User: The target is a glutaredoxin-like domain from Gammaproteobacteria: MGAELILYTREGCHLCEQMQRELVILKDWPEFQLRIVDIDEDPALRERFNEKVPVLTLGEDIICCHRLDRHGLAAALRPD

The starting antibody Fv, numbered sequentially along each chain, is: VH: EVQLQQSGPVLVKPGASVKISCKASGYDFTKHWMHWVRQSNGKSLEWIGRIYPGRNITSYKHNFKDKASLTVDKSSSTAYMELHSLTSEDSAVYYCAREDFDYWGQGTTLTVSS VL: QAVVTQESALTTSPGETVTLTCRSSTGAVADSKSWNWVQEKPDHLFTGLIAGKGKRLPGVPARFSGSLIGDKAALTITGAQTEDEAIYFCALRYRLDYVFGGGTKLTVL

Backbone model:
Amino acid sequence: MGAELILYTREGCHLCEQMQRELVILKDWPEFQLRIVDIDEDPALRERFNEKVPVLTLGEDIICCHRLDRHGLAAALRPD
Amino acid sequence: EVQLQQSGPVLVKPGASVKISCKASGYDFTKHWMHWVRQSNGKSLEWIGRIYPGRNITSYKHNFKDKASLTVDKSSSTAYMELHSLTSEDSAVYYCAREDFDYWGQGTTLTVSS
Amino acid sequence: QAVVTQESALTTSPGETVTLTCRSSTGAVADSKSWNWVQEKPDHLFTGLIAGKGKRLPGVPARFSGSLIGDKAALTITGAQTEDEAIYFCALRYRLDYVFGGGTKLTVL
């Protein structure tokens, strides 16, 4: 199973929609699975990420907030 | 003609995991969301989650986020759902359904029995 | 958590017009991103009827129509047929999730 990224989002979030679109169109990148999570479904997530969405993570590591960091993502997806 | 063919019925013990398959044909598998839904007691339907095969994008109903894992094999046009830590409450018929819920698989009966 | 409510059972006769409804605990159905109607016939035969905001899906007989009536989604069968005896589920989309109603058993006698 490839790396699983989580994109934390909320309804009506323009930056969240933009980051999701940028992730969808990536070409020639390592395979990854992307899980979309609505922070308002979980009080703990809302408290943690409220003003920070979109937040892209791999495991417990935050790759970026608000805007996609392609260099940070590439580093995070490197094998081992 | 769109067809979704699911794997056969499964009988397992509590605590087990199971992987259910849904093979798609008759359309471009990578361009449509695939939903997973379960029906308990022959009546109520619960939406579990969905996957976009073209980019491996998933989203899950909150109460299923630790119960189900959705994956795809694009080369075989097959969607998979793995169910974890099964209990008798997970006994149900599980369906894959294409975007818009227009076409459904025939269902996979899961029985969790001690 | 949204709750989607449908009539548990309705009875009609061949040729009659019958309307099934779908109500949301979170307010007007018009606020949902999508309202879907699905038919279940015996032996777990599921078929989509209506998707999006009232769009009849390809191949679905013209007697089925989706609409809004007040704050509810509605499935109307104009001129019910005996083969329309089935269970009908409504599904509404909120944010990223879909929520199904409990289903309406339609009997055609």
């Amino acid at each position: 199973m490839g790396a699983e990224l989580i994109l934390y989002t909320r309804e009506g979030c323009h930056l969240c929609e933009q980051m999701q679109r940028e992730l969808v169109i990536l070409k020639d990148w390592p395979e990854f699975q992307l899980r979309i999570v609505d922070i308002d479904e979980d009080p703990a997530l809302r408290e943690r990420f409220n003003e920070k969405v979109p937040v892209l993570t791999l495991g417990e590591d935050i790759i970026c907030c608000h805007r996609l960091d392609r260099h940070g993502l590439a580093a995070a997806l490197r094998p081992d | 003609e769109v067809q979704l063919q699911q794997s056969g019925p499964v009988l397992v013990k509590p605590g087990a995991s199971v992987k259910i398959s849904c093979k798609a044909s008759g359309y471009d598998f990578t361009k449509h969301w695939m939903h997973w839904v379960r029906q308990s007691n022959g009546k109520s339907l619960e939406w579990i989650g969905r996957i976009y095969p073209g980019r491996n994008i998933t989203s899950y109903k909150h109460n299923f986020k630790d119960k189900a894992s959705l994956t795809v094999d694009k080369s075989s046009s097959t969607a998979y759902m793995e169910l974890h830590s099964l209990t008798s409450e997970d006994s149900a018929v599980y369906y894959c359904a294409r975007e818009d819920f227009d076409y459904w698989g025939q269902g996979t009966t899961l029985t969790v029995s001690s | 958590q949204a709750v989607v409510t449908q009539e548990s059972a309705l009875t009609t006769s061949p040729g009659e017009t019958v309307t099934l409804t779908c109500r949301s605990s979170t307010g007007a159905v018009a606020d949902s991103k999508s309202w879907n109607w699905v038919q279940e016939k015996p032996d777990h035969l599921f078929t989509g009827l209506i998707a999006g905001k009232g769009k009849r899906l390809p191949g679905v007989p013209a007697r089925f129509s989706g609409s809004l009536i007040g704050d509810k989604a509605a499935l109307t069968i104009t001129g019910a047929q005996t083969e329309d005896e089935a269970i009908y589920f409504c599904a509404l989309r909120y944010r990223l999730d879909y929520v199904f109603g409990g289903g309406t058993k339609l009997t055609v006698l």

Advisor: All structures and outcomes here are computed predictions, not experimental measurements.

User: Briefly, with H: and L: marking the antibody's heavy and light chains and target residues unprefixed: H:S59I and binding?

Advisor: It greatly improves predicted binding, and this variant becomes the parent. In CDR-H2, both serine and isoleucine only graze I36, so direct contact doesn't explain the gain. Elsewhere, H:N56 gains a hydrogen bond to Q33, H:T58 packs against Q33, and L:R95 trades its D40 salt bridge for a hydrogen bond to T9. H:R55 loses contact with L23 and F32. Isoleucine may steady the extended backbone beside the target's strand.

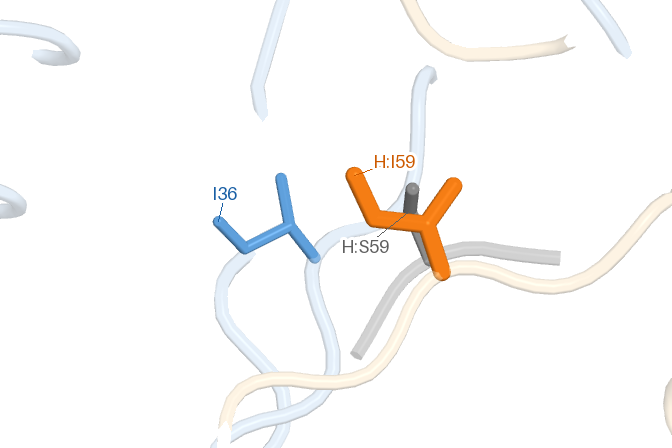
H:S59I beside I36, with the old side chain gray, the new one orange and target residues blue. Here and below, any dashes link polar atoms that lie close in one sampled model; a bond that most other predictions lack is treated as absent in the text.

User: Is binding preserved in the H:N56S + L:A28T + L:Y98W variant?

Advisor: No, predicted binding is reduced, so the parent stays. H:S56 keeps the backbone pairing with L34 but loses the hydrogen bond to Q33, perhaps because serine is shorter. Neither light-chain position makes lasting contact, before or after. L:R95 also leaves T9 and R10 for D40, so no single cause stands out.

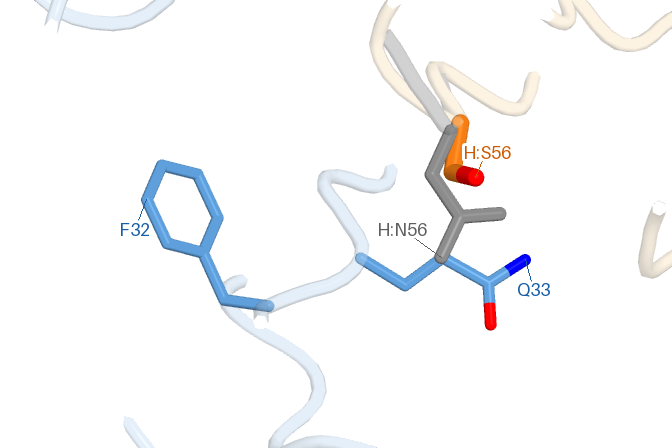
H:N56S near F32 and Q33.

User: Does H:R55M + H:N56T + H:T58N do anything to binding at all?

Advisor: Yes, it sharply weakens predicted binding and is dropped. In the parent's CDR-H2, H:R55 hydrogen-bonds to the V24 backbone, while H:N56 and H:T58 pair backbone to backbone with the strand carrying L34 and I36. The variant cannot be placed reliably, so disruption of that pairing is only an inference.

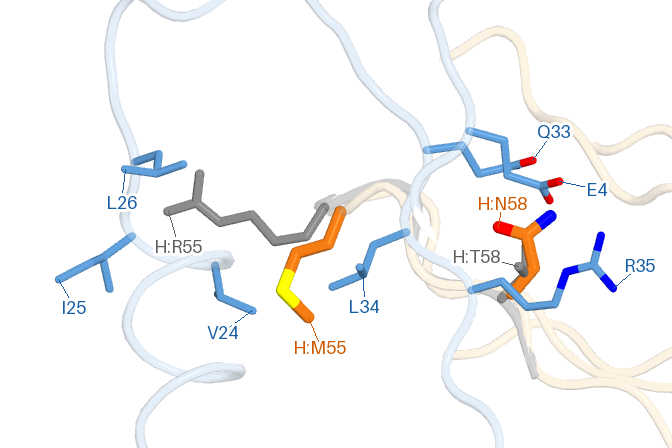
H:R55M + H:T58N overlaid on the parent's pose, near V24, Q33, L34 and R35.

User: Does H:N56S + H:I59S + L:K33R cost us anything in binding?

Advisor: Yes, much of the predicted binding is lost, and the parent stands. No dependable pose emerges. The variant removes the asparagine that bonds to Q33 and reverses the helpful H:S59I, a likely contributor. L:K33 has no stable contact in the parent to lose.

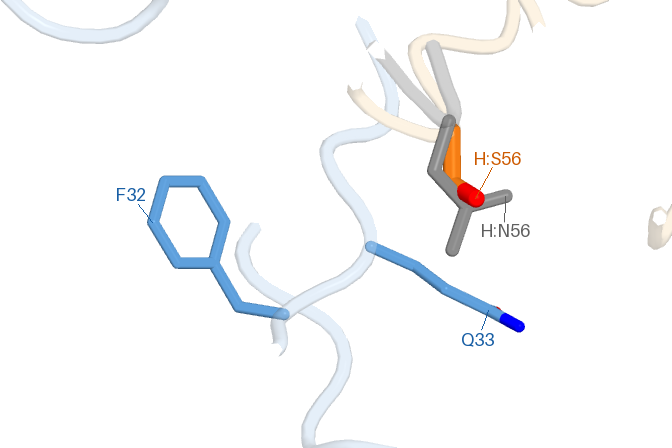
H:N56S beside F32 and Q33.

User: For H:N56L + H:I59F + L:R95H, indicate the direction of any change in binding.

Advisor: Downward: modelled binding deteriorates greatly, so none is kept. H:L56 lies against E31 and Q33 without the hydrogen bond, and H:F59 packs against I36. In CDR-L3, L:H95 loses the bond to T9 and replaces the D38 salt bridge with a hydrogen bond. The added packing may not repay the lost polar contacts.

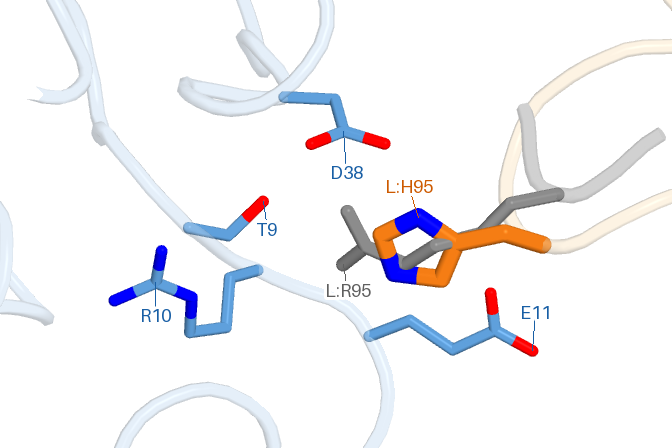
L:R95H among T9, R10, E11 and D38.

User: Which direction does binding move with L:K33R + L:R95Y + L:D97Q?

Advisor: Upward, in the prediction, making this the parent. L:Y95 gives up the D38 salt bridge but still bonds to T9, adds a hydrogen bond to the R10 backbone, and rests against R10, E11 and D38. L:D97Q removes a negative charge near E41, plausibly easing repulsion, while L:R33 makes no lasting contact. H:I57 and H:H62 gain packing with L34 and E41, respectively. The credit belongs to the combination.

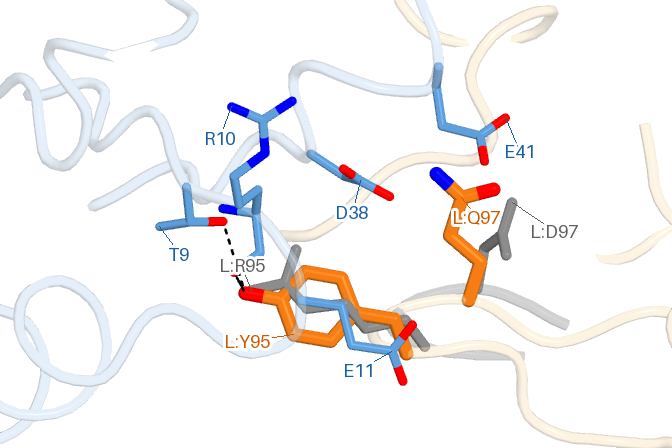
L:R95Y + L:D97Q with T9, R10, E11, D38 and E41.

User: Briefly: H:N56M + L:S32A + L:Y98F and binding?

Advisor: Predicted binding improves, and all three carry forward. H:M56 keeps the Q33 packing and L34 backbone bond, and neither light-chain position engages the target. However, L:R33 now forms a salt bridge with E11 and L:Q97 packs against E41, while H:I57 loses L34 and H:L70 loses a backbone hydrogen bond to Q33. The benefit may be indirect, through loop positioning.

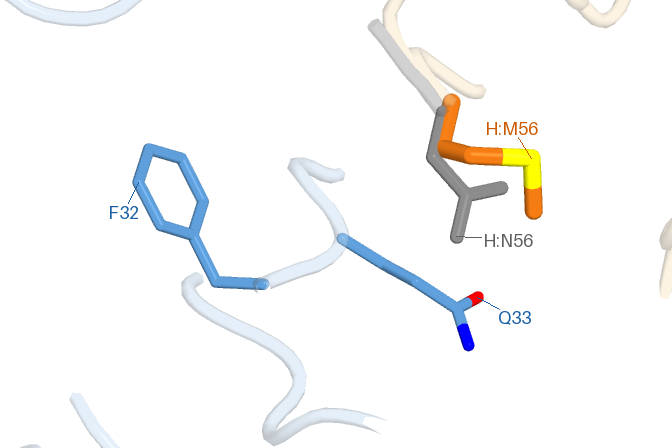
H:N56M next to F32 and Q33.

User: Is binding preserved in the H:R55Y + H:M56Y + H:T58K variant?

Advisor: No, it is predicted to fall, and the parent remains. H:Y56 adds a hydrogen bond to E31 and H:K58 a salt bridge to E4, with the backbone pairing intact. H:Y55 still touches V24 but loses arginine's hydrogen bonds to the L23 and V24 backbone, which may outweigh those additions.

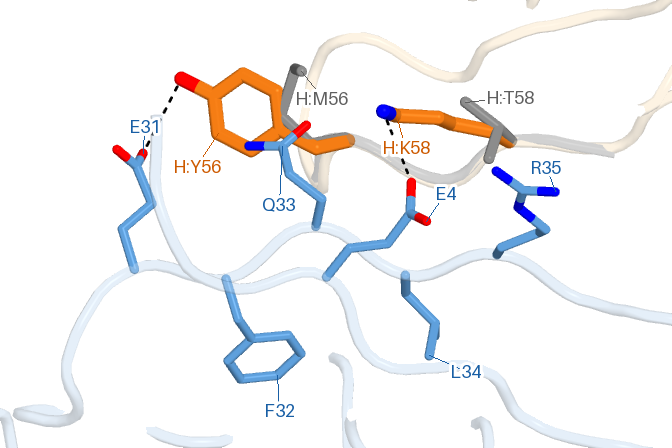
H:T58K + H:M56Y near E4, E31, Q33 and L34.

User: Does L:W35R do anything to binding at all?

Advisor: Not really; it is predicted to be neutral and isn't adopted. Neither side chain at this CDR-L1 position holds a contact with the target.

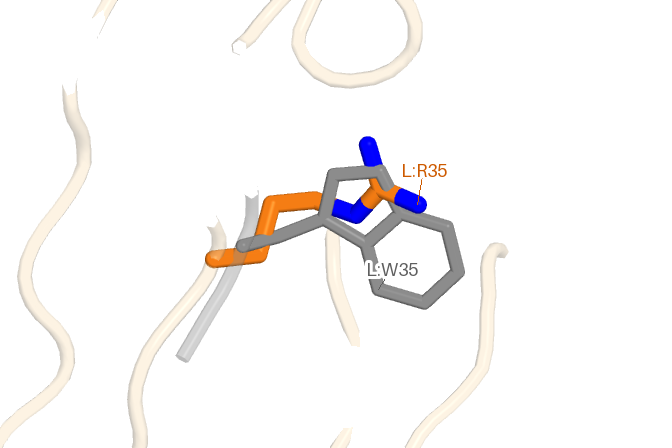
L:W35R, with no target residue close enough to draw.

User: Does H:I59L + L:Y95L + L:L96F cost us anything in binding?

Advisor: Yes, the predicted loss is large, so the parent stays. The variant has no reliable placement. Leucine cannot reproduce tyrosine's side-chain hydrogen bonding, and phenylalanine may crowd the spot where L:L96 meets I36 and D38. These possibilities can't be separated from the change at H:I59.

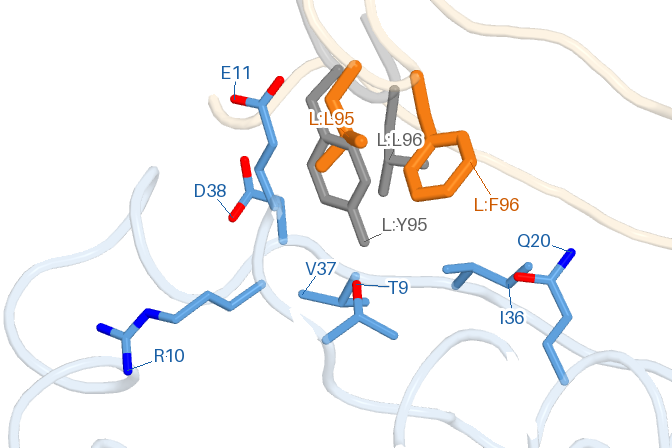
L:Y95L + L:L96F overlaid on the parent's pose, near T9, R10, E11, I36 and D38.

User: For L:Y95D, indicate the direction of any change in binding.

Advisor: Steeply downward, by prediction, and it is discarded. This single replacement shows that the position matters. The new pose is uncertain, but aspartate removes the ring lying against R10, E11 and D38, probably forfeits the bonds to T9 and R10, and would bring negative charge to an acidic patch.

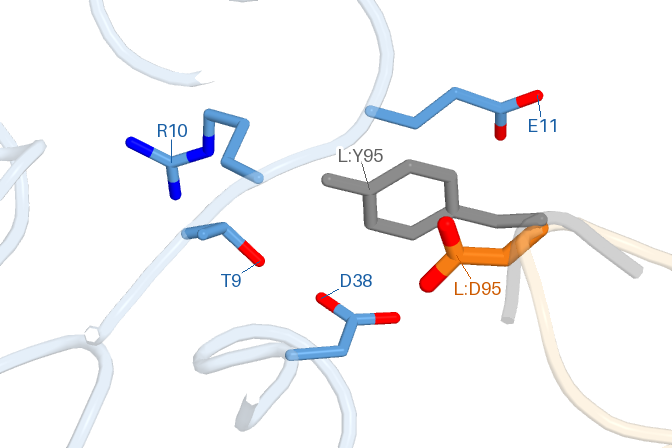
L:Y95D overlaid on the parent's pose, beside T9, R10, E11 and D38.

User: Which direction does binding move with H:R55I + L:Y95H + L:Q97K?

Advisor: Far downward in the model, leaving the parent in place. Lysine might seem suited to E41, but no trustworthy pose shows them pairing. Replacing both H:R55 and L:Y95, which hydrogen-bond to the target's backbone, plausibly loosens two anchors at once.

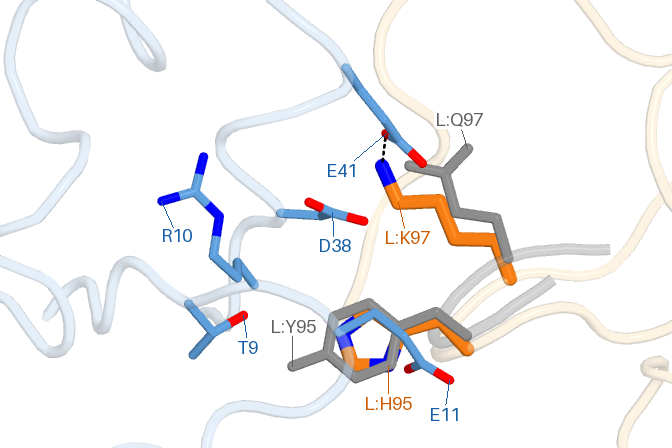
L:Y95H + L:Q97K with T9, R10, E11, D38 and E41.

User: Briefly: H:R55V + H:I57V + L:Q97L and binding?

Advisor: It impairs predicted binding and isn't kept. H:V55 touches V24 but lacks the bonds to the L23 and V24 backbone. H:V57 adds L34 to its I36 contact, and L:L97 still meets E41, though H:H62 no longer does. The missing arginine is again a suspect, but isn't isolated.

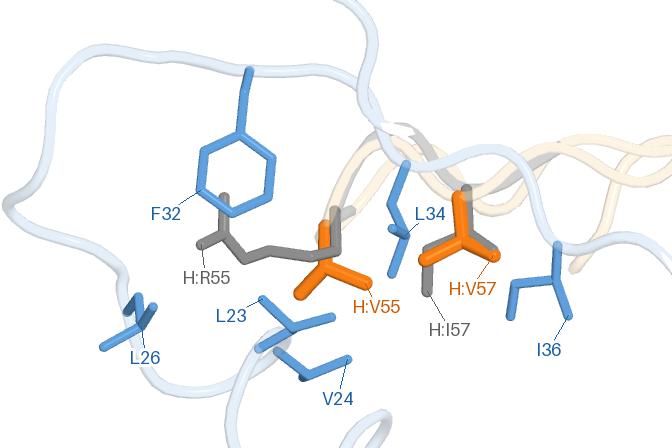
H:R55V + H:I57V near L23, V24, L34 and I36.

User: Is binding preserved in the L:G54N variant?

Advisor: Yes, predicted binding is essentially preserved, and the parent is unchanged. This CDR-L2 position stays off the target with either residue.

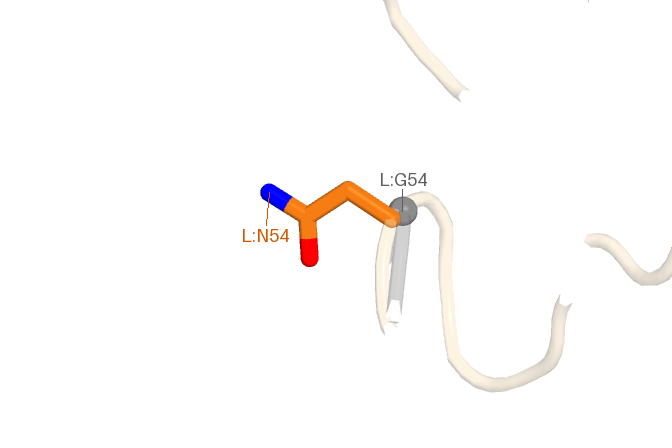
L:G54N, with no target residue within drawing range.

User: Does L:R33V do anything to binding at all?

Advisor: Not really; computed binding is about the same, and the parent keeps arginine. Valine loses the salt bridge from CDR-L1 to E11, suggesting that this bridge contributes little.

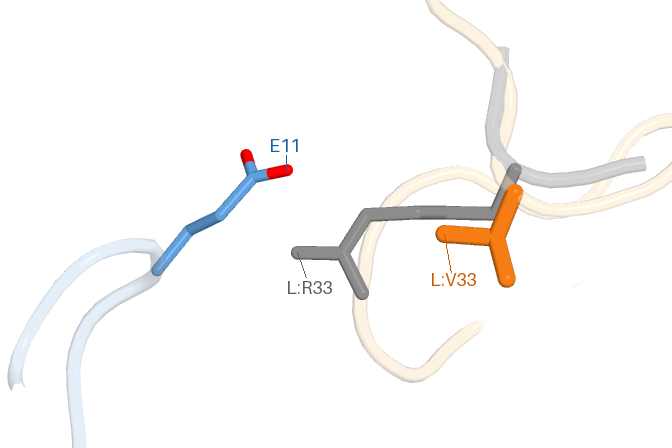
L:R33V near E11.

User: Which design is best overall, and what does this target want?

Advisor: The best carries H:N56M + H:S59I + L:S32A + L:K33R + L:R95Y + L:D97Q + L:Y98F and is predicted to bind far better than the start: VH: EVQLQQSGPVLVKPGASVKISCKASGYDFTKHWMHWVRQSNGKSLEWIGRIYPGRMITIYKHNFKDKASLTVDKSSSTAYMELHSLTSEDSAVYYCAREDFDYWGQGTTLTVSS VL: QAVVTQESALTTSPGETVTLTCRSSTGAVADARSWNWVQEKPDHLFTGLIAGKGKRLPGVPARFSGSLIGDKAALTITGAQTEDEAIYFCALRYYLQFVFGGGTKLTVL

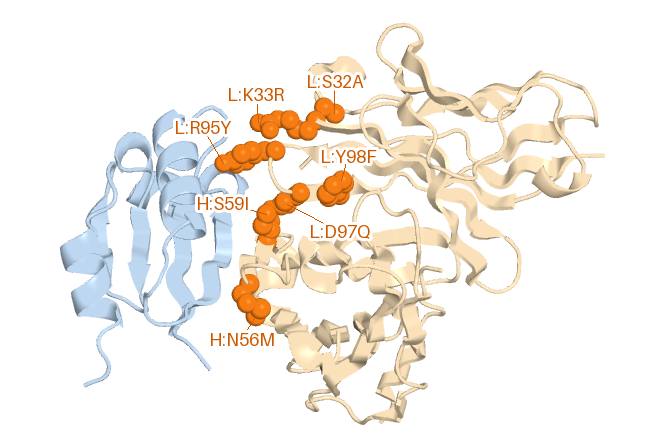
The final complex, with the target pale blue, the binder pale orange and side chains that differ from the start as orange spheres.

The predictions favor two anchoring regions. In CDR-H2, H:M56 and H:T58 pair their backbones with the strand at L34 and I36, H:I57 packs against I36, and H:R55 donates hydrogen bonds to the L23 and V24 backbone. Isoleucine is strongly preferred to serine at H:59 despite little contact. The framework's H:Y60 and H:H62 extend the interface over R35, E41 and D42.

In CDR-L3, they favor tyrosine at L:95, combining ring packing with hydrogen bonds to T9 and R10. Beside it, hydrophobic L:L96 covers I36 and D38, and neutral L:Q97 meets E41.

They argue against aspartate at L:95 and, less firmly, against an acid near E41 or replacing H:R55, since those positions change only in combinations. Extra salt bridges are no guarantee of better predicted binding, and the single replacements at L:33, L:35 and L:54 make little difference.